The target was a DUF1987 domain-containing protein from a Bacteroidota bacterium.

Target sequence: MAFHLSPTLHTPEMRLSTADNRLVLRGVCFPENSLELFRPLRTYLEENLSALLLKPLEVYVELSYINSSSQRELYRLLYDFLQKGGQVKLIIYEGEEDDELEDLRHVVHGLEHLSGITVEYRPGHYGEPASSPSA

Starting nanobody, numbered sequentially along the chain: QVQLQESGGGLVQAGGSLRLSCVASGRITNKDVVVWFRQAPGKERKFVAAIFKGRIFYAESVKGRFTISRDNAKNTVHLQMNSLKPEDTAVYYCHSDVFGKFAGYWGKGTQVTVSS

Backbone model:
């Protein structure tokens, strides 16, 4: 069972698989209405909550930009999942510039001290084989 | 805190041009995203164009006709609108997320009316 929202020029791809316990967000994120963008994903997650609680949800984020209202929606999505007893492994793909992660660090800062979440930063891109880390 | 002010709207005949400006009262840098949205009567707000660290994005409906640019010396972002069509009639809003802050700022909008 899976959820898939195709990307646009200014909104990300969103993919949630209950079989793999995996959420993937890729692209850029500055929609006209962040609440409405995230609503279908939030609804799907809520409808499949019992399945998603069986093991840690792996959340892969490869966003070159995410606006403030979308940061709030992503924070709320993960926070609510954690409060309902969920476990999250949050994996953030690093950009080429040091400050590309700054917006995501605001989301991480609000979440990283909660029970049930771990945060990992990775080089490269989602879906590629592991490569040598930067020296 | 940042306050945004749009200007440059007005009435223009189809095929004409307008230049919109978005001026910030606070500091806006190249790392800050500035987005133009528009809202036609009875319609939802739609993305028009954005500028972020020199990256520029356009909605398909305006690509080739509109140009977004940033003047950091004047703390201003411009939207040059050429070859205007009646379908471009809307209130145009600028929006900015300021780097390093968990907050976005909106202007009050400027009306653009394109007559046939």
């Amino acid at each position: 069972m899976a959820f898939h929202l195709s990307p646009t020029l200014h909104t990300p791809e969103m993919r949630l698989s209950t079989a793999d316990n995996r959420l993937v967000l890729r692209g850029v994120c500055f929609p006209e209405n962040s609440l409405e963008l995230f609503r279908p994903l939030r609804t799907y997650l809520e409808e499949n909550l019992s399945a998603l609680l069986l093991k840690p949800l792996e959340v892969y984020v490869e966003l070159s930009y995410i606006n403030s209202s979308s940061q709030r929606e992503l924070y709320r999505l993960l926070y609510d999942f954690l409060q309902k007893g969920g476990q999250v492994k949050l994996i953030i793909y690093e950009g080429e510039e040091d400050d590309e992660l700054e917006d995501l660090r605001h989301v991480v800062h609000g979440l990283e001290h909660l029970s049930g979440i771990t945060v990992e930063y990775r080089p490269g891109h989602y879906g590629e084989p592991a490569s040598s880390p930067s020296a | 805190q940042v306050q945004l002010q749009e200007s440059g709207g007005g009435l223009v005949q189809a095929g004409g041009s307008l230049r919109l400006s978005c001026v910030a009262s606070g500091r806006i840098t190249n790392k800050d995203v500035v987005v133009w949205f528009r809202q036609a009567p009875g319609k939802e707000r739609k993305f028009v164009a954005a500028i972020f660290k020199g990256r520029i994005f356009y909605a398909e409906s305006v690509k080739g006709r509109f140009t977004i640019s940033r003047d950091n010396a004047k703390n201003t972002v411009h939207l040059q609108m050429n070859s205007l069509k009646p379908e471009d009639t809307a209130v145009y809003y600028c929006h900015s997320d300021v780097f390093g802050k968990f907050a976005g700022y909106w202007g009050k909008g400027t009306q653009v009316t394109v007559s046939s």

Every structure and outcome here was computed rather than measured, with each mutation's effect judged from a predicted complex.

We began with p.Lys31Arg in the binder's CDR1 and p.Phe52Leu in CDR2, which together were predicted to bind more tightly. Lys31 had formed a salt bridge with target Asp99; arginine kept it and also reached target Glu102. Leucine lay against target Tyr65, as phenylalanine had. Arginine's broad charged head may have suited the acidic helix, though neither mutation was tested alone. This design became the parent.

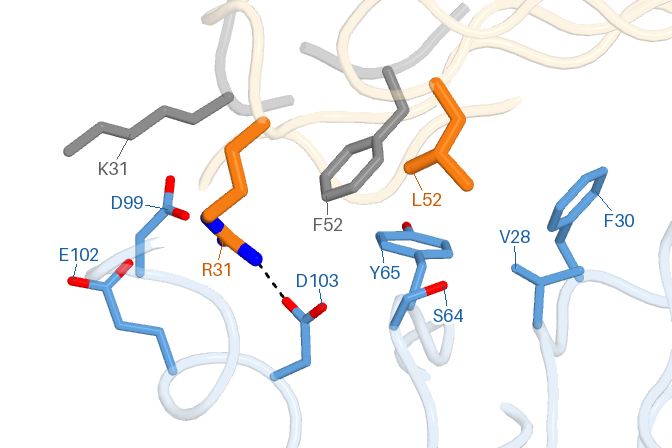
Binder p.Lys31Arg and p.Phe52Leu, with old side chains gray, new ones orange, and target residues including Tyr65, Asp99 and Glu102 blue. Here and below, any dashes link polar atoms that lie close in one sampled model; some don't hold up in repeat predictions, and the text doesn't count them.

Next came p.Asp97Trp in CDR3, a large predicted loss. Aspartate had nestled against target Asn67 and Ser68, hydrogen bonding to Tyr65 and to both the side chain and backbone of Ser68. With tryptophan, the binder could not be placed reliably. A bulky ring presumably could not replace a carboxylate in that polar spot.

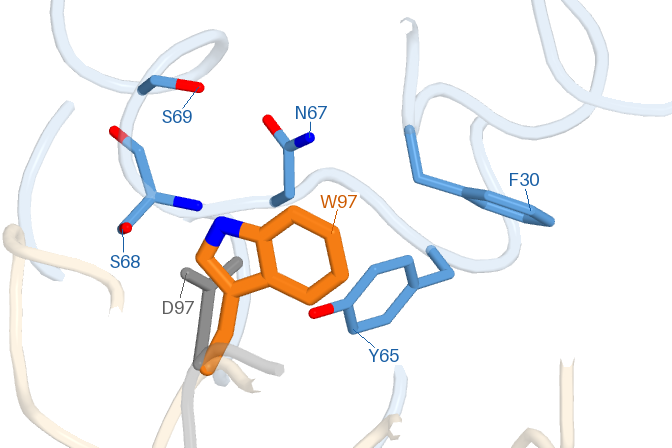
Binder p.Asp97Trp near target Tyr65, Asn67 and Ser68.

Combining p.Val33Ile in CDR1 with p.Asp97Leu also ranked far lower, and again no dependable binding arrangement emerged. Val33 had rested on target Tyr65, and isoleucine added bulk there. Leucine is close to aspartate in size but its side chain cannot hydrogen bond, making position 97 the likelier, though unproven, cause.

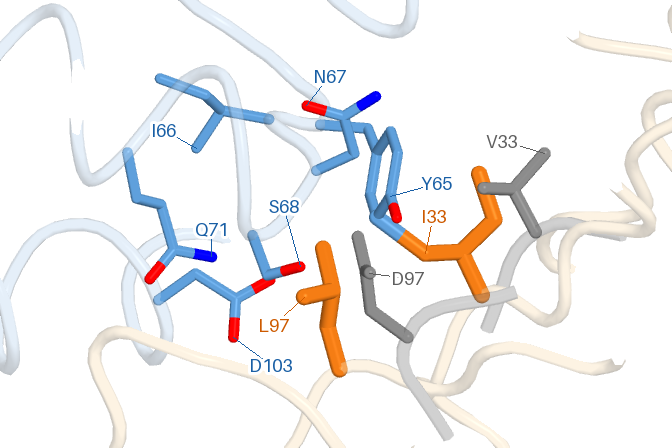
Binder p.Val33Ile and p.Asp97Leu beside target Tyr65, Asn67 and Ser68.

On its own, p.Val33Ala was expected to enhance affinity. Alanine still touched target Tyr65, and binder Phe57 picked up a contact with target Val28. Perhaps the smaller side chain let the surfaces settle a little differently. Ala33 was carried forward.

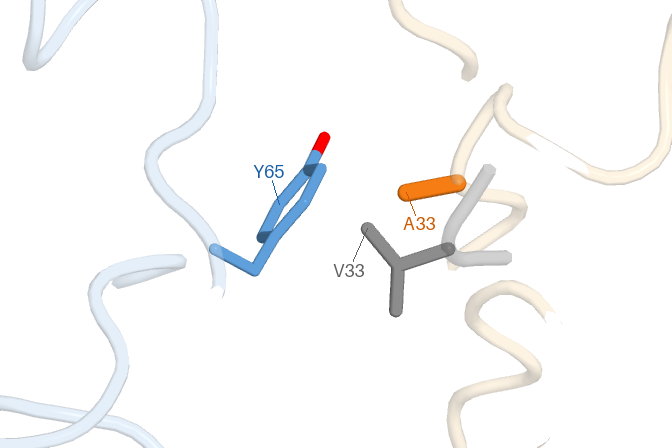
Binder p.Val33Ala against target Tyr65.

With p.Phe99Tyr in CDR3, the nanobody was predicted to bind more weakly. Both rings leaned on target Glu102, so the contacts did not explain the difference. The added hydroxyl may have been costly to accommodate without a new hydrogen bond. The parent kept its phenylalanine.

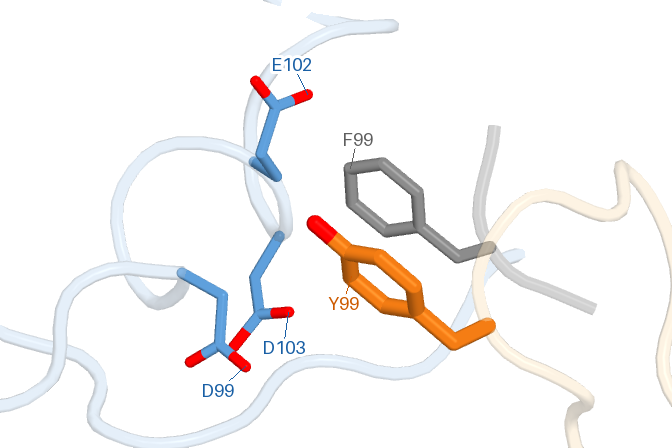
Binder p.Phe99Tyr beside target Asp99, Glu102 and Asp103.

The following trial paired p.Lys53Arg in CDR2 with p.Phe102Leu in CDR3 and gave a predicted gain. Arginine stayed against target Asp99, but the salt bridge moved from that residue to Asp103. At binder position 102, leucine kept contact with target Gln71 and His106, along with a backbone hydrogen bond to Arg72. It gave up target Tyr75 and Val107 and lay against Ser68 and Arg72. Either the new charge pairing or the more compact side chain could have helped, and both entered the parent.

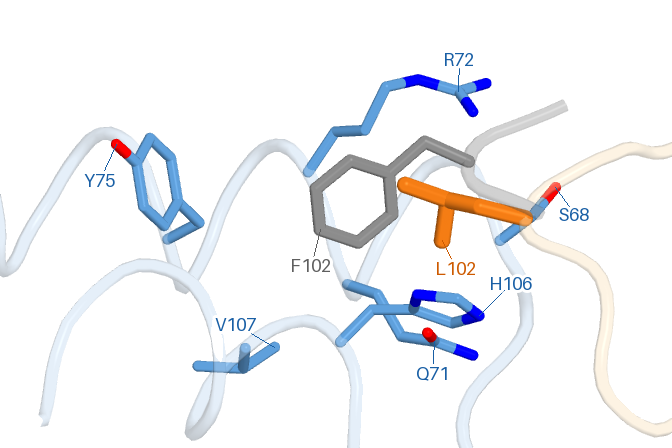
Binder p.Phe102Leu among target Ser68, Gln71, Arg72, Tyr75, His106 and Val107.

Then p.Ala33Gly, together with p.Tyr58Asn in CDR2, was predicted to destabilize the complex greatly. Glycine hardly reached target Tyr65, and binder Asp97 lost its hydrogen bond to that same tyrosine. Position 58 only grazed target Leu9, before and after. Removing the methyl group at 33 may have left the tyrosine unsupported, although the second mutation could have contributed.

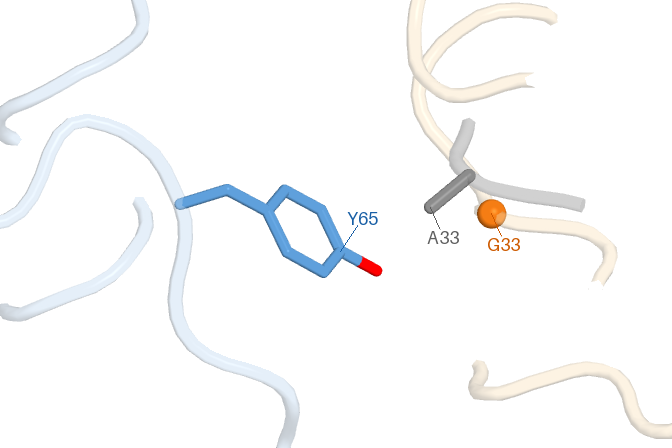
Binder p.Ala33Gly next to target Tyr65.

The pair p.Phe57Trp in CDR2 and p.Gly104Gln in CDR3 ranked much lower than the parent. Tryptophan kept phenylalanine's contact with target Phe30 but lost Val28. Glycine's backbone had hydrogen bonded to target Ser68, whereas glutamine touched and bonded to Ser69 instead. Extra bulk at either site may have disturbed the fit, and the new hydrogen bond did not rescue it.

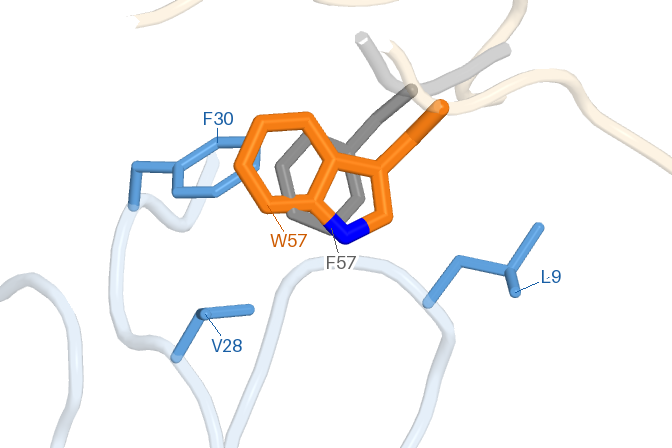
Binder p.Phe57Trp with target Leu9, Val28 and Phe30.

A single CDR1 mutation, p.Val35Ala, was expected to reduce affinity sharply. Valine had pressed against target Phe30, while alanine made no lasting contact with the target. Binder Arg31 also stopped packing against target Asp99. The same substitution had been favorable at position 33, but here it probably opened a gap beside an aromatic ring.

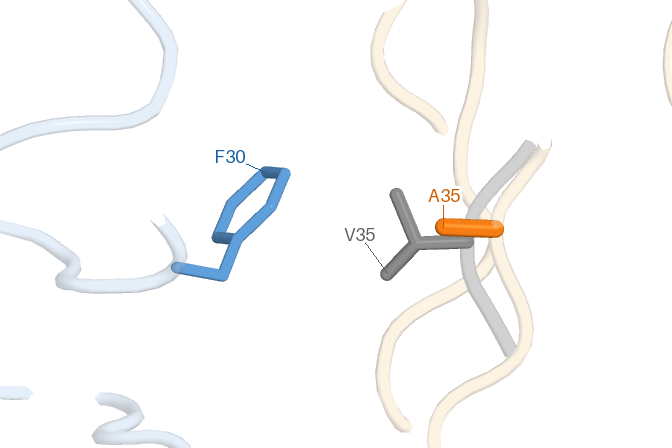
Binder p.Val35Ala facing target Phe30.

Introducing p.Ala33Val with p.Asp97Glu was predicted to stabilize the complex. The restored valine touched target Tyr65, as alanine had. Glutamate kept the contacts with target Asn67 and Ser68, including the hydrogen bonds to the serine's side chain and backbone, but dropped the bond to Tyr65. Elsewhere, framework Arg45 gained a hydrogen bond to the backbone of target Glu32, and binder Arg31 lost its packing on target Asp99.

Since alanine had earlier outranked valine, it was tempting to credit the longer acid, but the background had changed and the two mutations may have depended on each other. Both were carried forward.

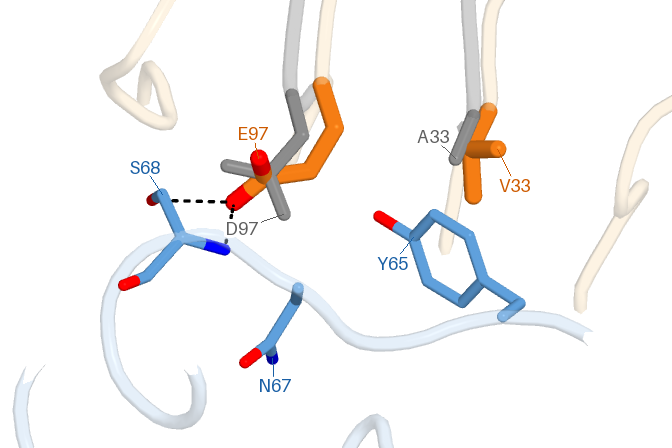
Binder p.Ala33Val and p.Asp97Glu with target Tyr65, Asn67 and Ser68.

Within CDR3, p.Phe99Ile plus p.Leu102Tyr produced a predicted loss. In this parent, binder Phe99 covered target Asp99 and Glu102; isoleucine merely brushed Asp99. Binder Leu102 by now touched only target His106, and tyrosine added Ser68 and Gln71, yet binder Gly104 lost its backbone hydrogen bond to Ser68. The wider reach of one side chain apparently did not repay what its neighbors gave up.

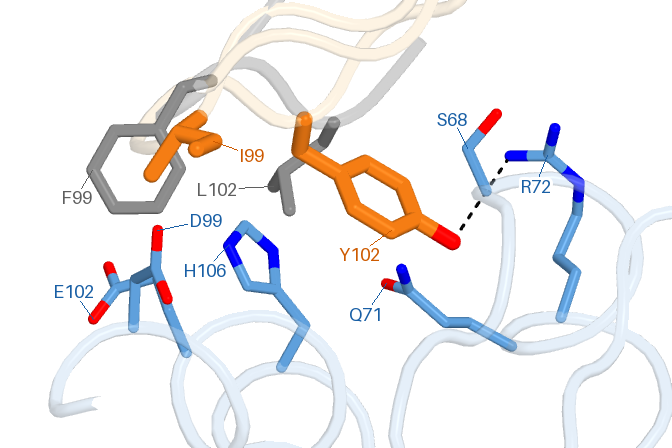
Binder p.Phe99Ile and p.Leu102Tyr near target Ser68, Gln71, Asp99, Glu102 and His106.

A variant carrying p.Val33Leu and p.Val35Thr was predicted to bind far more weakly. Leucine reached target Phe30 as well as Tyr65, while threonine, valine's polar look-alike, all but lost Phe30. Binder Leu52 also left target Phe30, binder Arg53 left Tyr65, and binder Arg45 lost its bond to Glu32. Crowding at 33, a hydroxyl in a hydrophobic patch at 35, or both could have unsettled the surface.

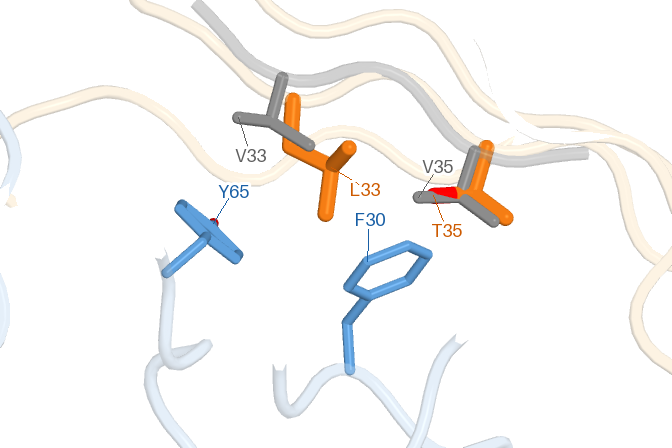
Binder p.Val33Leu and p.Val35Thr against target Phe30 and Tyr65.

The combination of p.Val33Pro and p.Phe99Leu ranked lower. Proline preserved the contact with target Tyr65, while leucine held on to target Glu102 but not Asp99. Leucine may have covered the helix less well than a flat ring, or proline may have strained the binder's backbone.

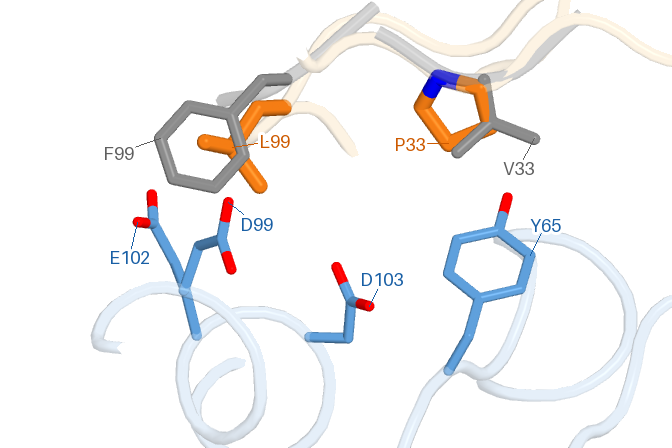
Binder p.Val33Pro and p.Phe99Leu with target Tyr65, Asp99 and Glu102.

For p.Arg55Thr in CDR2 with p.Glu97Lys, the predicted loss was large, and the complex could not be modelled with confidence. Arg55 had hydrogen bonded to target Ser64, which threonine might be too short to reach. Lysine replaced the hydrogen-bond acceptor facing target Ser68 with a positively charged donor. That reading fitted the earlier trials at 97, though the two effects could not be separated.

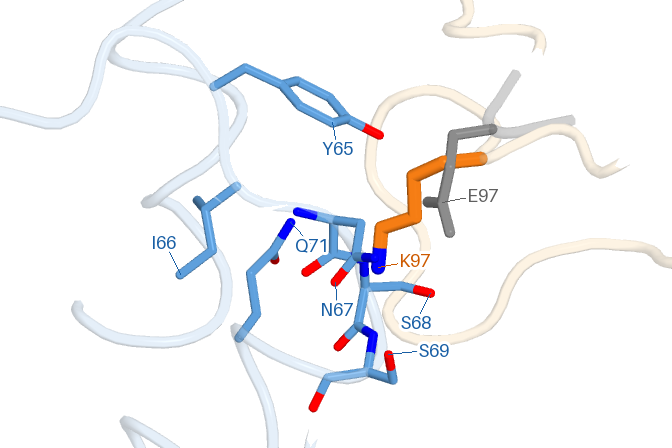
Binder p.Glu97Lys, laid onto the parent's pose, near target Asn67, Ser68 and Ser69.

Taken alone, p.Phe99Pro was expected to reduce affinity. Where phenylalanine had spanned target Asp99 and Glu102, proline only skimmed Glu102. Binder Phe57 regained target Val28, but binder Gly104 lost its hydrogen bond to Ser68. Proline probably both removed packing surface and reshaped CDR3.

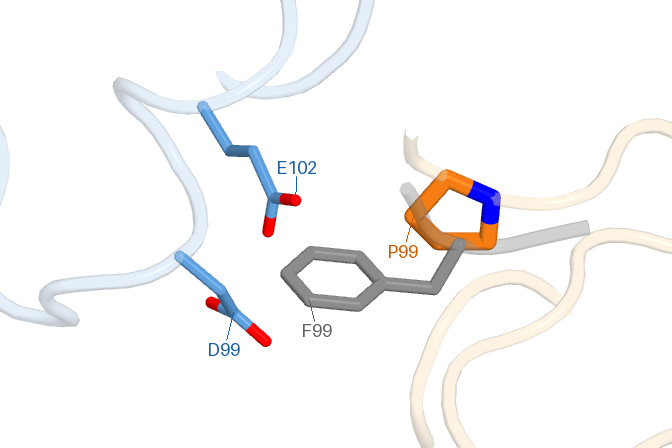
Binder p.Phe99Pro beside target Asp99 and Glu102.

With p.Ala59Trp in CDR2 and p.Gly104Tyr, the design ranked far below the parent and had no trustworthy placement on the target. Ala59 had scarcely met target Leu9, while the backbone of Gly104 had bonded to target Ser68. A ring at 104 may have blocked that close approach, as glutamine perhaps did, but neither replacement was tested alone.

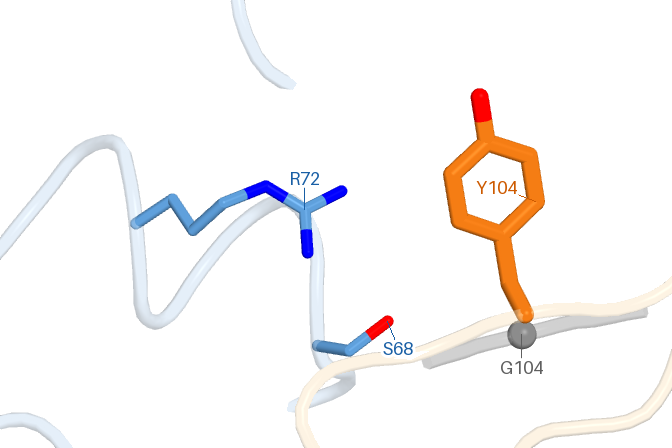
Binder p.Gly104Tyr, laid onto the parent's pose, near target Ser68 and Arg72.

The best design overall was therefore the parent established by the tenth trial. It carried p.Lys31Arg, p.Phe52Leu, p.Lys53Arg, p.Asp97Glu and p.Phe102Leu, with position 33 back at valine. It ranked far higher than the starting nanobody, and its interface was predicted with confidence.

Its sequence was: QVQLQESGGGLVQAGGSLRLSCVASGRITNRDVVVWFRQAPGKERKFVAAILRGRIFYAESVKGRFTISRDNAKNTVHLQMNSLKPEDTAVYYCHSEVFGKLAGYWGKGTQVTVSS

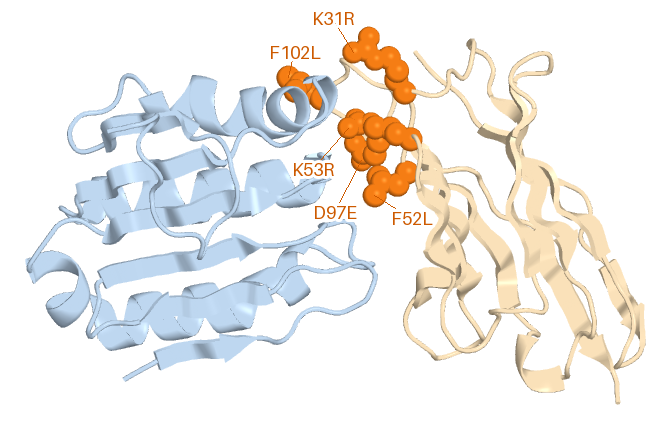
The whole final complex, with the target pale blue, the binder pale orange and side chains that differ from the start as orange spheres.

So what did this target want from a binder? Where its Asn67 led into a helix at Ser68, the predictions favored an acidic hydrogen-bond acceptor at binder position 97, with glutamate in the best design. They also favored keeping binder Gly104, whose backbone bonded to that serine.

Around target Phe30 and Tyr65, they favored snug hydrophobic packing: valine at binder position 35 and alanine or valine at 33, alongside Phe47, Ala50, Leu52 and Phe57. At the edges, binder Arg45 bonded to target Glu32 and binder Arg55 to target Ser64, though neither was probed alone.

Along the helix bearing target Asp99, Glu102 and Asp103, the preferred designs had arginines at binder positions 31 and 53 for salt bridges, and phenylalanine at 99 for packing. Binder Leu102 rested on target His106. The arginines and leucines all arrived in paired mutations, so their individual worth remained uncertain.

The clearest things to avoid, by these predictions, were tryptophan at binder position 97, alanine at 35, and tyrosine or proline at 99. Paired trials also argued, less firmly, against leucine or lysine at 97, threonine at 35, glycine or anything larger than valine at 33, and bulky side chains at 104.